The target is a bacterial CopG family transcriptional regulator: MAKKVTISIPDMLHEKLETWRESFNLSKMFQDAVVEAIQRKEEFQKRIREDLDLGQIIERLRSEKMQSETNSLEAGKNDGIRWAKTAHYDDLQYALHWSDLENAAKDSILGHYFTTNASLSRLLQSNTYCDPKYALSYLNGWKQGVEQFWEEIREKL

The starting design is a 65-residue minibinder: SELNQDLSGMSKAELEKRMRLSRFFRDLILGNAQASGEDQTPEAKAKVQMFENVMARTSAALAAQ

Structure prediction before any mutation:
């Protein structure tokens, strides 16, 4: 026994479909599209399981994601949240009031974190790209992540 | 590239921003190299020197204002 799927479409598309309704088998068209989409997902999973170096591929793709300004901001945000989860309270309060991002490497409290940070080290090691805006995007993201963590927990302290 | 940009048409504010950004990147590169014990390698020295040259050119352009 077949199951039904209900979908919503814009009114204009519906009107055009009614004009051509006898020319289309909509159930068949939908089923064919879904089958193709499912097959693509299953084939991708199979290729992934057969690839013995998947961990290396994932690490490479994570590194390439860090190369764009948007990816740098998101990586910073994730790292800032992670750092804040394990920071001592006084260091967390310092980071929340800290805004001198351009002096991060020399900061007496945070400097060693940033100079030993794997995400920033990766950005600084790229020999084809020496644009400081990606490092600044990372630091802005890091500050945002620390602030986001604080906003989520401060009323519970 | 940004490292060889002609500075003669830049405002004082633009030159000051260029100085801050160049110093920022130089400090991060040097700090990262020092933390990993690699600050004396030719590769690390060349990267640091590249931004020190940008800083020197920018400083000269600011002085000419």
């Amino acid at each position: 026994m077949a199951k039904k799927v209900t979908i919503s479409i814009p009114d204009m598309l519906h009107e055009k479909l009614e004009t051509w309704r006898e020319s289309f088998n909509l159930s068949k068209m939908f089923q064919d599209a879904v089958v193709e989409a499912i097959q693509r997902k299953e084939e991708f999973q199979k290729r992934i399981r057969e690839d013995l170096d998947l961990g290396q591929i994932i690490e490479r793709l994570r590194s390439e994601k860090m190369q764009s300004e948007t990816n740098s901001l998101e990586a910073g945000k994730n790292d800032g949240i992670r750092w804040a989860k394990t920071a001592h309270y006084d260091d967390l309060q310092y980071a929340l009031h800290w805004s001198d991002l351009e002096n991060a490497a020399k900061d007496s409290i945070l400097g060693h974190y940033f100079t030993t940070n794997a995400s920033l080290s990766r950005l600084l090691q790229s020999n084809t790209y020496c644009d400081p805006k990606y490092a600044l995007s990372y630091l802005n993201g890091w500050k945002q992540g620390v602030e986001q963590f604080w906003e989520e927990i401060r009323e519970k302290l | 590239s940004e490292l060889n940009q002609d500075l003669s048409g830049m405002s004082k504010a633009e030159l000051e921003k260029r100085m801050r950004l160049s110093r920022f990147f130089r400090d991060l590169i040097l700090g990262n190299a020092q933390a990993s014990g690699e600050d004396q390698t030719p590769e690390a020295k060349a990267k640091v020197q590249m931004f020190e040259n940008v800083m020197a050119r920018t400083s000269a352009a600011l002085a000419a204002q």

The site combines a nonpolar patch, formed by target Ala105, Leu124, Cys130, Pro132, Ala135, Leu136 and Leu139, with the polar residues Glu102, Lys106, Thr115 and Ser121. The binder meets it mainly through its first helix, while the second helix reaches target Leu124 and Cys130. All structures and outcomes here are computed predictions, with nothing measured in a laboratory.

Each round tests a mutation against the working design, meaning the best sequence so far.

## Round 1: Asp27Ile

Binder Asp27, in the first helix, lies against target Lys106 and forms a salt bridge with it. Replacing it with isoleucine brings a large predicted loss. The variant cannot be placed reliably on the target, so its contacts are unknown, though losing the charge pair may contribute.

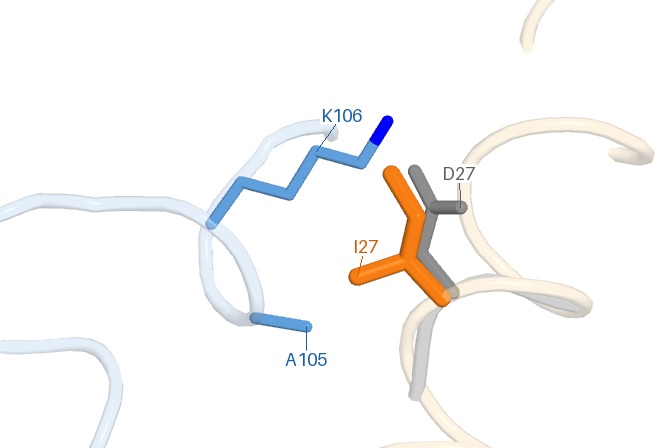
Asp27Ile overlaid on the earlier pose, with the old side chain in gray, the new one in orange, and target Ala105 and Lys106 in blue. Throughout, dashed lines are the polar contacts of just the one model drawn; the discussion ignores those that don't recur across predictions.

## Round 2: Asp27Glu

Glutamate keeps the negative charge that binder Asp27 presents to target Lys106 and extends it by one carbon. This too is a large predicted loss, with no dependable pose. Charge alone is evidently not enough, and the shorter reach of aspartate may matter.

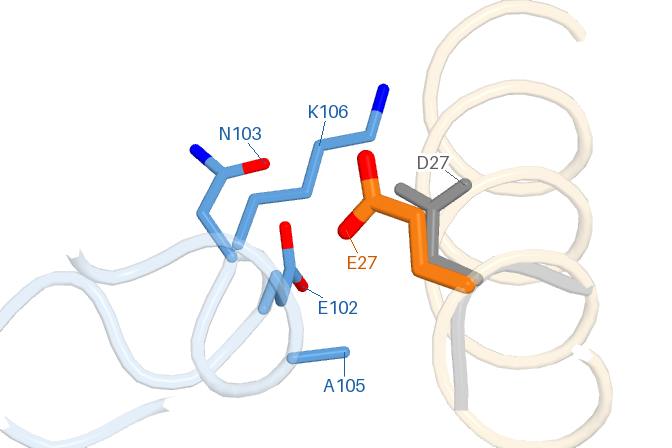
Asp27Glu overlaid on the earlier pose, near target Glu102, Asn103 and Lys106.

## Round 3: Gly31Gln

One helical turn along, binder Gly31 only grazes target Thr115. Giving it a glutamine side chain causes a large predicted loss and leaves the binding mode uncertain. Perhaps the helix passes too close to the target here to accommodate a side chain.

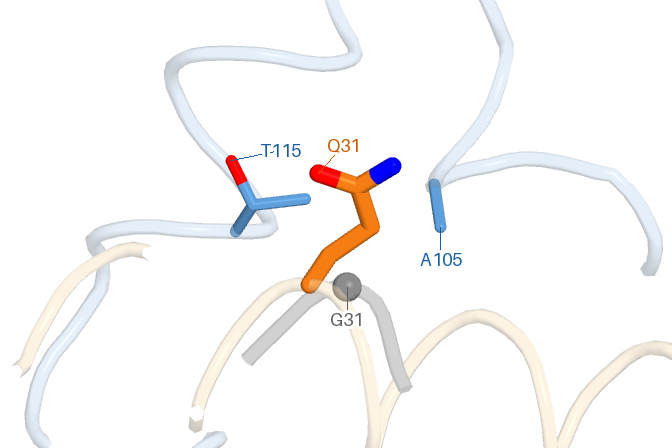
Gly31Gln with target Ala105 and Thr115.

## Round 4: Gly31Tyr

Tyrosine puts an aromatic ring where binder Gly31 skims target Thr115. The result is a predicted loss, again without a trustworthy pose. Tyrosine is bigger than glutamine yet costs less, so the penalty does not simply follow size.

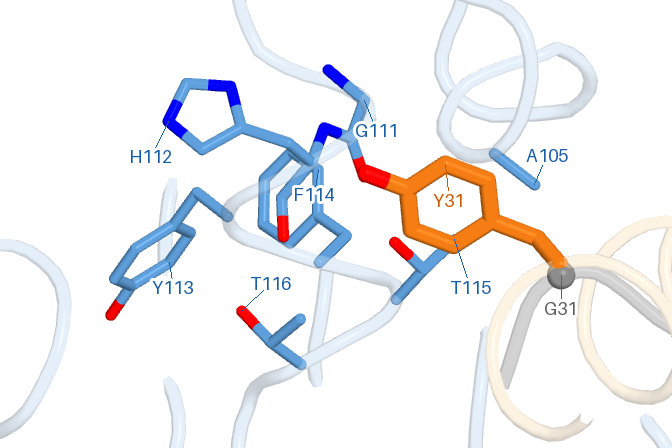
Gly31Tyr overlaid on the earlier pose, beside target Ala105 and Gly111 through Thr116.

## Round 5: Gly31Asn

Asparagine offers a short polar amide in place of binder Gly31, next to target Thr115. A large predicted loss follows. The complex is too uncertain to interpret, but the ability to form hydrogen bonds does not appear to compensate for replacing glycine.

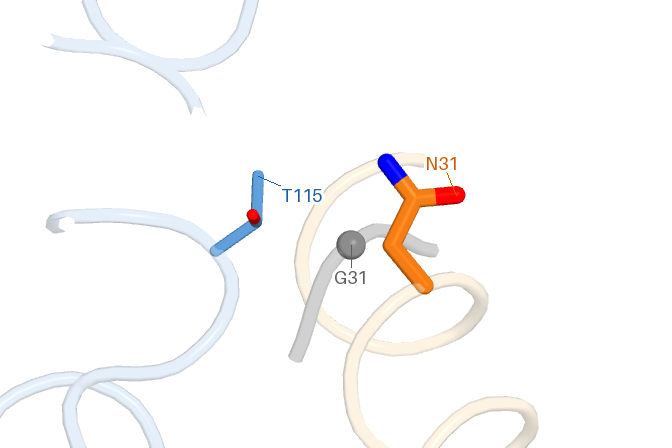
Gly31Asn beside target Thr115.

## Round 6: Gly31Asp

Aspartate brings a negative charge to the slight contact between binder Gly31 and target Thr115. The predicted loss is large, and the binder's placement is unresolved. With amide, aromatic and acidic replacements all losing, the likeliest reading is that this spot prefers no side chain. The starting sequence remains the working design.

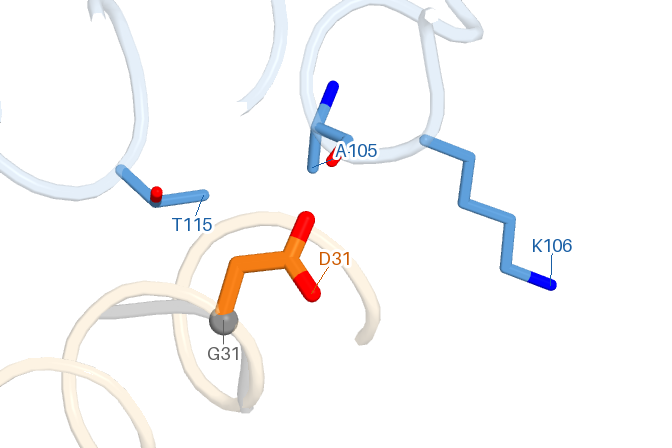
Gly31Asp overlaid on the earlier pose, with target Ala105, Lys106 and Thr115.

## Round 7: Phe25Met

Binder Phe25, in the first helix, rests its ring against target Leu124, Cys130, Pro132 and Ala135. Changing it to methionine yields a large predicted gain, and Phe25Met enters the working design.

Met25 keeps the contacts with Cys130, Pro132 and Ala135 but leaves Leu124, while binder Asn32 loses its hydrogen bond to target Ser121. These contacts alone do not explain the gain. A flexible nonpolar chain may fit this surface more comfortably than a rigid ring.

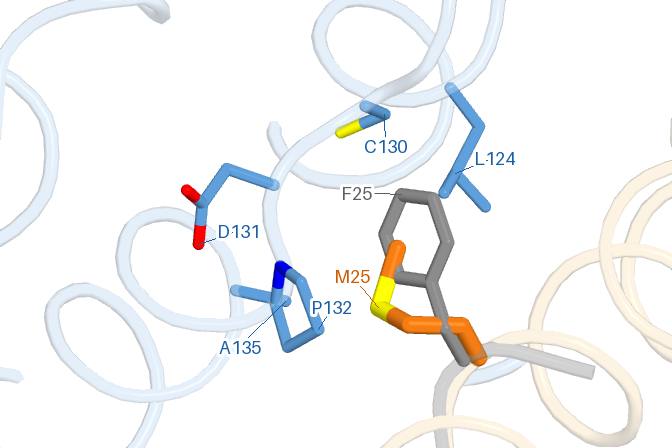
Phe25Met among target Leu124, Cys130, Pro132 and Ala135.

## Round 8: Leu28Phe

In the new working design, binder Leu28 extends from the first helix to target Ala105, Leu120 and Leu124. Enlarging it to phenylalanine produces a large predicted loss.

The ring keeps those partners and adds target Ala104, Phe114 and Leu139. However, binder Ile29 and Asn32 leave target Leu124, and binder Lys47 loses a hydrogen bond to the backbone of target Gln125. The extra bulk probably props its neighbors away from the surface.

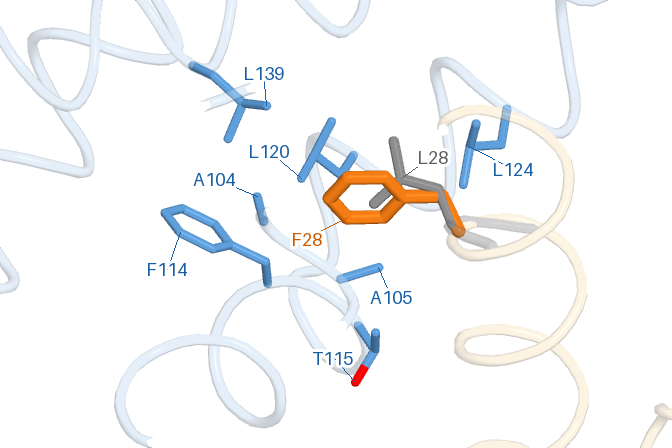
Leu28Phe surrounded by target Ala105, Phe114, Leu120, Leu124 and Leu139.

## Round 9: Leu21Trp

Earlier in the same helix, binder Leu21 touches target Glu102 and Pro132. Tryptophan in its place gives a predicted loss. Trp21 retains only Pro132, and target Cys130 trades its contact with binder Met25 for one with binder Leu3. The broad indole ring seems to fit less well than leucine.

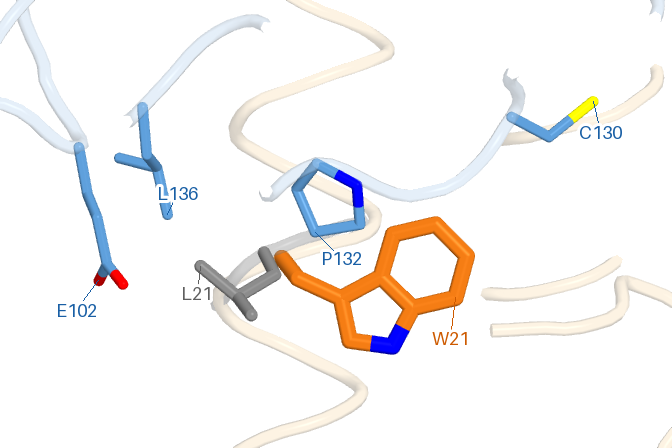
Leu21Trp with target Glu102, Cys130, Pro132 and Leu136.

## Round 10: Asn32Pro

Binder Asn32 hydrogen-bonds to the backbone of target Thr115 and lies against target Ser121 and Leu124. Mutation to proline leads to a predicted loss. Pro32 merely touches Thr115, although binder Asp27 recovers a salt bridge to target Lys106. Proline lacks the backbone NH that a helix relies on, so distortion of the first helix is a plausible cause.

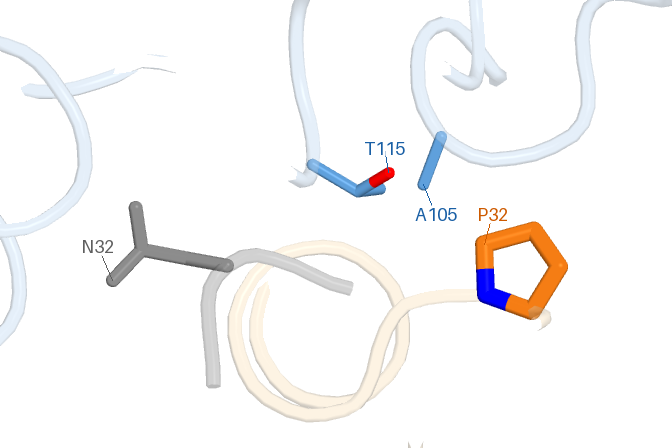
Asn32Pro near target Ala105 and Thr115, with the old binder overlaid on the new pose.

## Round 11: Phe24Gly

The ring of binder Phe24, in the first helix, spans target Glu102, Ala135, Leu136 and Leu139. Trimming it to glycine incurs a large predicted loss. Gly24 just brushes Glu102, and binder Met25 and Asn32 also give up contacts. Binder Leu21 now reaches Leu136, but the missing ring likely leaves a nonpolar gap, and glycine may loosen the helix too.

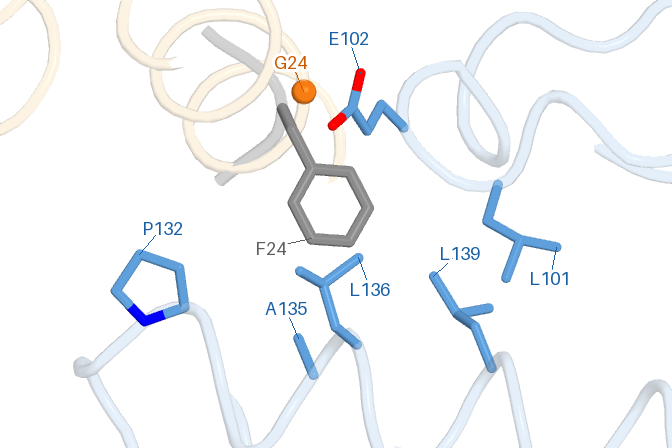
Phe24Gly facing target Glu102, Ala135, Leu136 and Leu139.

## Round 12: Glu2Trp

Glu2, in the binder's N-terminal loop, touches target Tyr129 and sits near target Asp131, another negative charge. With tryptophan there, the design shows a predicted gain, and Glu2Trp is carried forward alongside Phe25Met.

Trp2 lies against target Asp131 and Pro132, and binder Leu3 meets target Cys130 in place of binder Met25. Binder Asn32 regains its bond to target Ser121 but leaves Leu124, and binder Lys47 releases target Gln125. The gain may reflect both relief of charge repulsion and a broad ring covering the target loop.

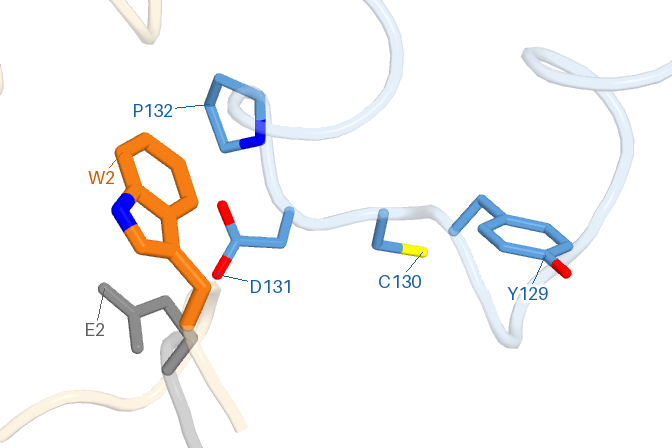
Glu2Trp beside target Tyr129, Cys130, Asp131 and Pro132.

## Round 13: Trp2Ser

Serine replaces the ring that binder Trp2 lays over target Asp131 and Pro132 with a small polar group. This registers as a predicted loss. Ser2 finds no lasting partner, although binder Asn32 and Lys47 recover their contacts with target Leu124 and Gln125. Since serine is also uncharged, the ring itself probably contributes.

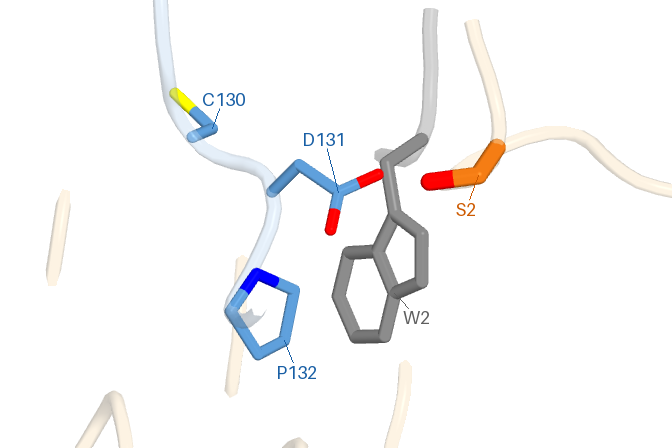
Trp2Ser with target Cys130, Asp131 and Pro132.

## Round 14: Asn32Thr

Binder Asn32 now hydrogen-bonds to both target Ser121 and the backbone of target Thr115. Threonine leaves the prediction essentially unchanged, so the working design keeps asparagine. Thr32 touches Ser121 but makes neither bond. Those bonds therefore seem dispensable, which supports a backbone explanation for the earlier proline result.

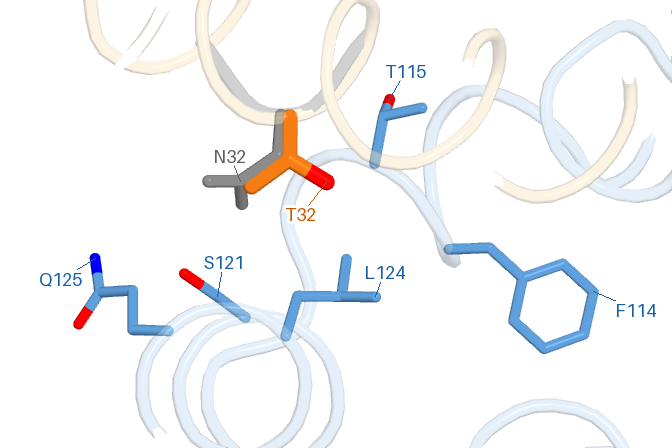
Asn32Thr near target Thr115, Ser121 and Leu124.

## Round 15: Trp2Asn

Asparagine puts a neutral amide where binder Trp2 covers target Asp131 and Pro132. The outcome is a predicted loss. Asn2 makes no persistent contact, and binder Leu3 slips off target Cys130. Like serine, it probably offers too little surface to hold the binder's loop in place.

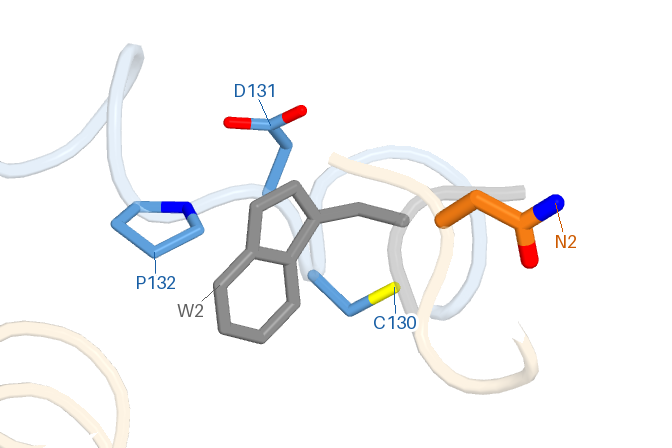
Trp2Asn next to target Cys130, Asp131 and Pro132.

## Round 16: Leu28Lys

Binder Leu28 sits against target Ala105 and Leu124 in the working design. Introducing lysine results in a large predicted loss. No reliable pose emerges, but burying a charge among nonpolar side chains is usually costly and could account for it.

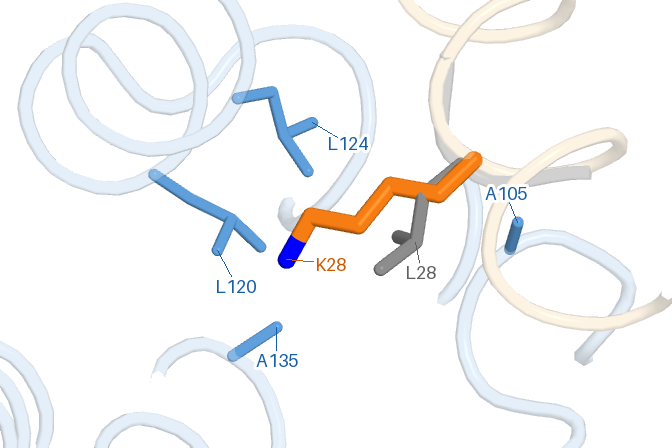
Leu28Lys overlaid on the earlier pose, among target Ala105, Leu120, Leu124 and Ala135.

## Round 17: Asp27Lys

Binder Asp27 still touches target Lys106, though without a steady salt bridge. Reversing its charge with lysine gives a predicted loss.

Lys27 stays against Lys106 and hydrogen-bonds to target Asn103. Binder Asn32 and Ala35 pick up target Leu124 and Thr115, while binder Leu21 loses target Glu102. Placing two positive charges together may outweigh the added contacts. The smaller penalty does not make lysine better than isoleucine or glutamate, which are tested on a different working design.

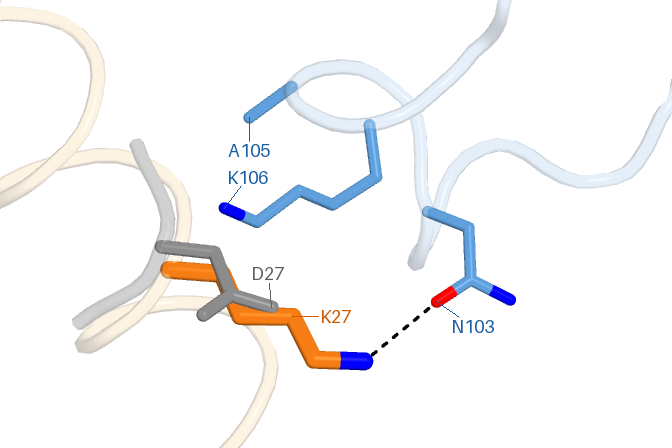
Asp27Lys with target Asn103, Ala105 and Lys106.

## What the predictions favor

The best design of the series carries Glu2Trp + Phe25Met, with a confidently modelled interface and a large predicted gain over the start: SWLNQDLSGMSKAELEKRMRLSRFMRDLILGNAQASGEDQTPEAKAKVQMFENVMARTSAALAAQ

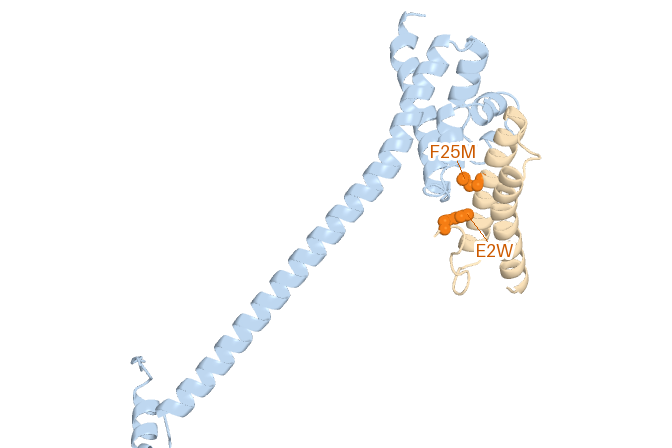
The whole final complex, with the target in pale blue, the binder in pale orange, and the side chains of binder Trp2 and Met25 as orange spheres.

The predictions favor a binder helix with closely fitted nonpolar side chains. Binder Phe24 supplies a ring for target Ala135, Leu136 and Leu139, and binder Leu28 fits against target Ala105 and Leu124. Near target Pro132, methionine is preferred to phenylalanine at binder position 25, and leucine to tryptophan at 21. A large ring does help at binder position 2, where it covers target Asp131 and Pro132.

Around this core, the binder fares best with aspartate at 27, facing target Lys106, and glycine at 31, beside target Thr115. Binder position 32 accepts either asparagine or threonine. The changes to avoid in the binder, as modelled, are stripping the ring from 24 or 2, adding bulk or positive charge at 28, putting proline at 32, and replacing Gly31 or Asp27, even when the swap looks as mild as aspartate to glutamate.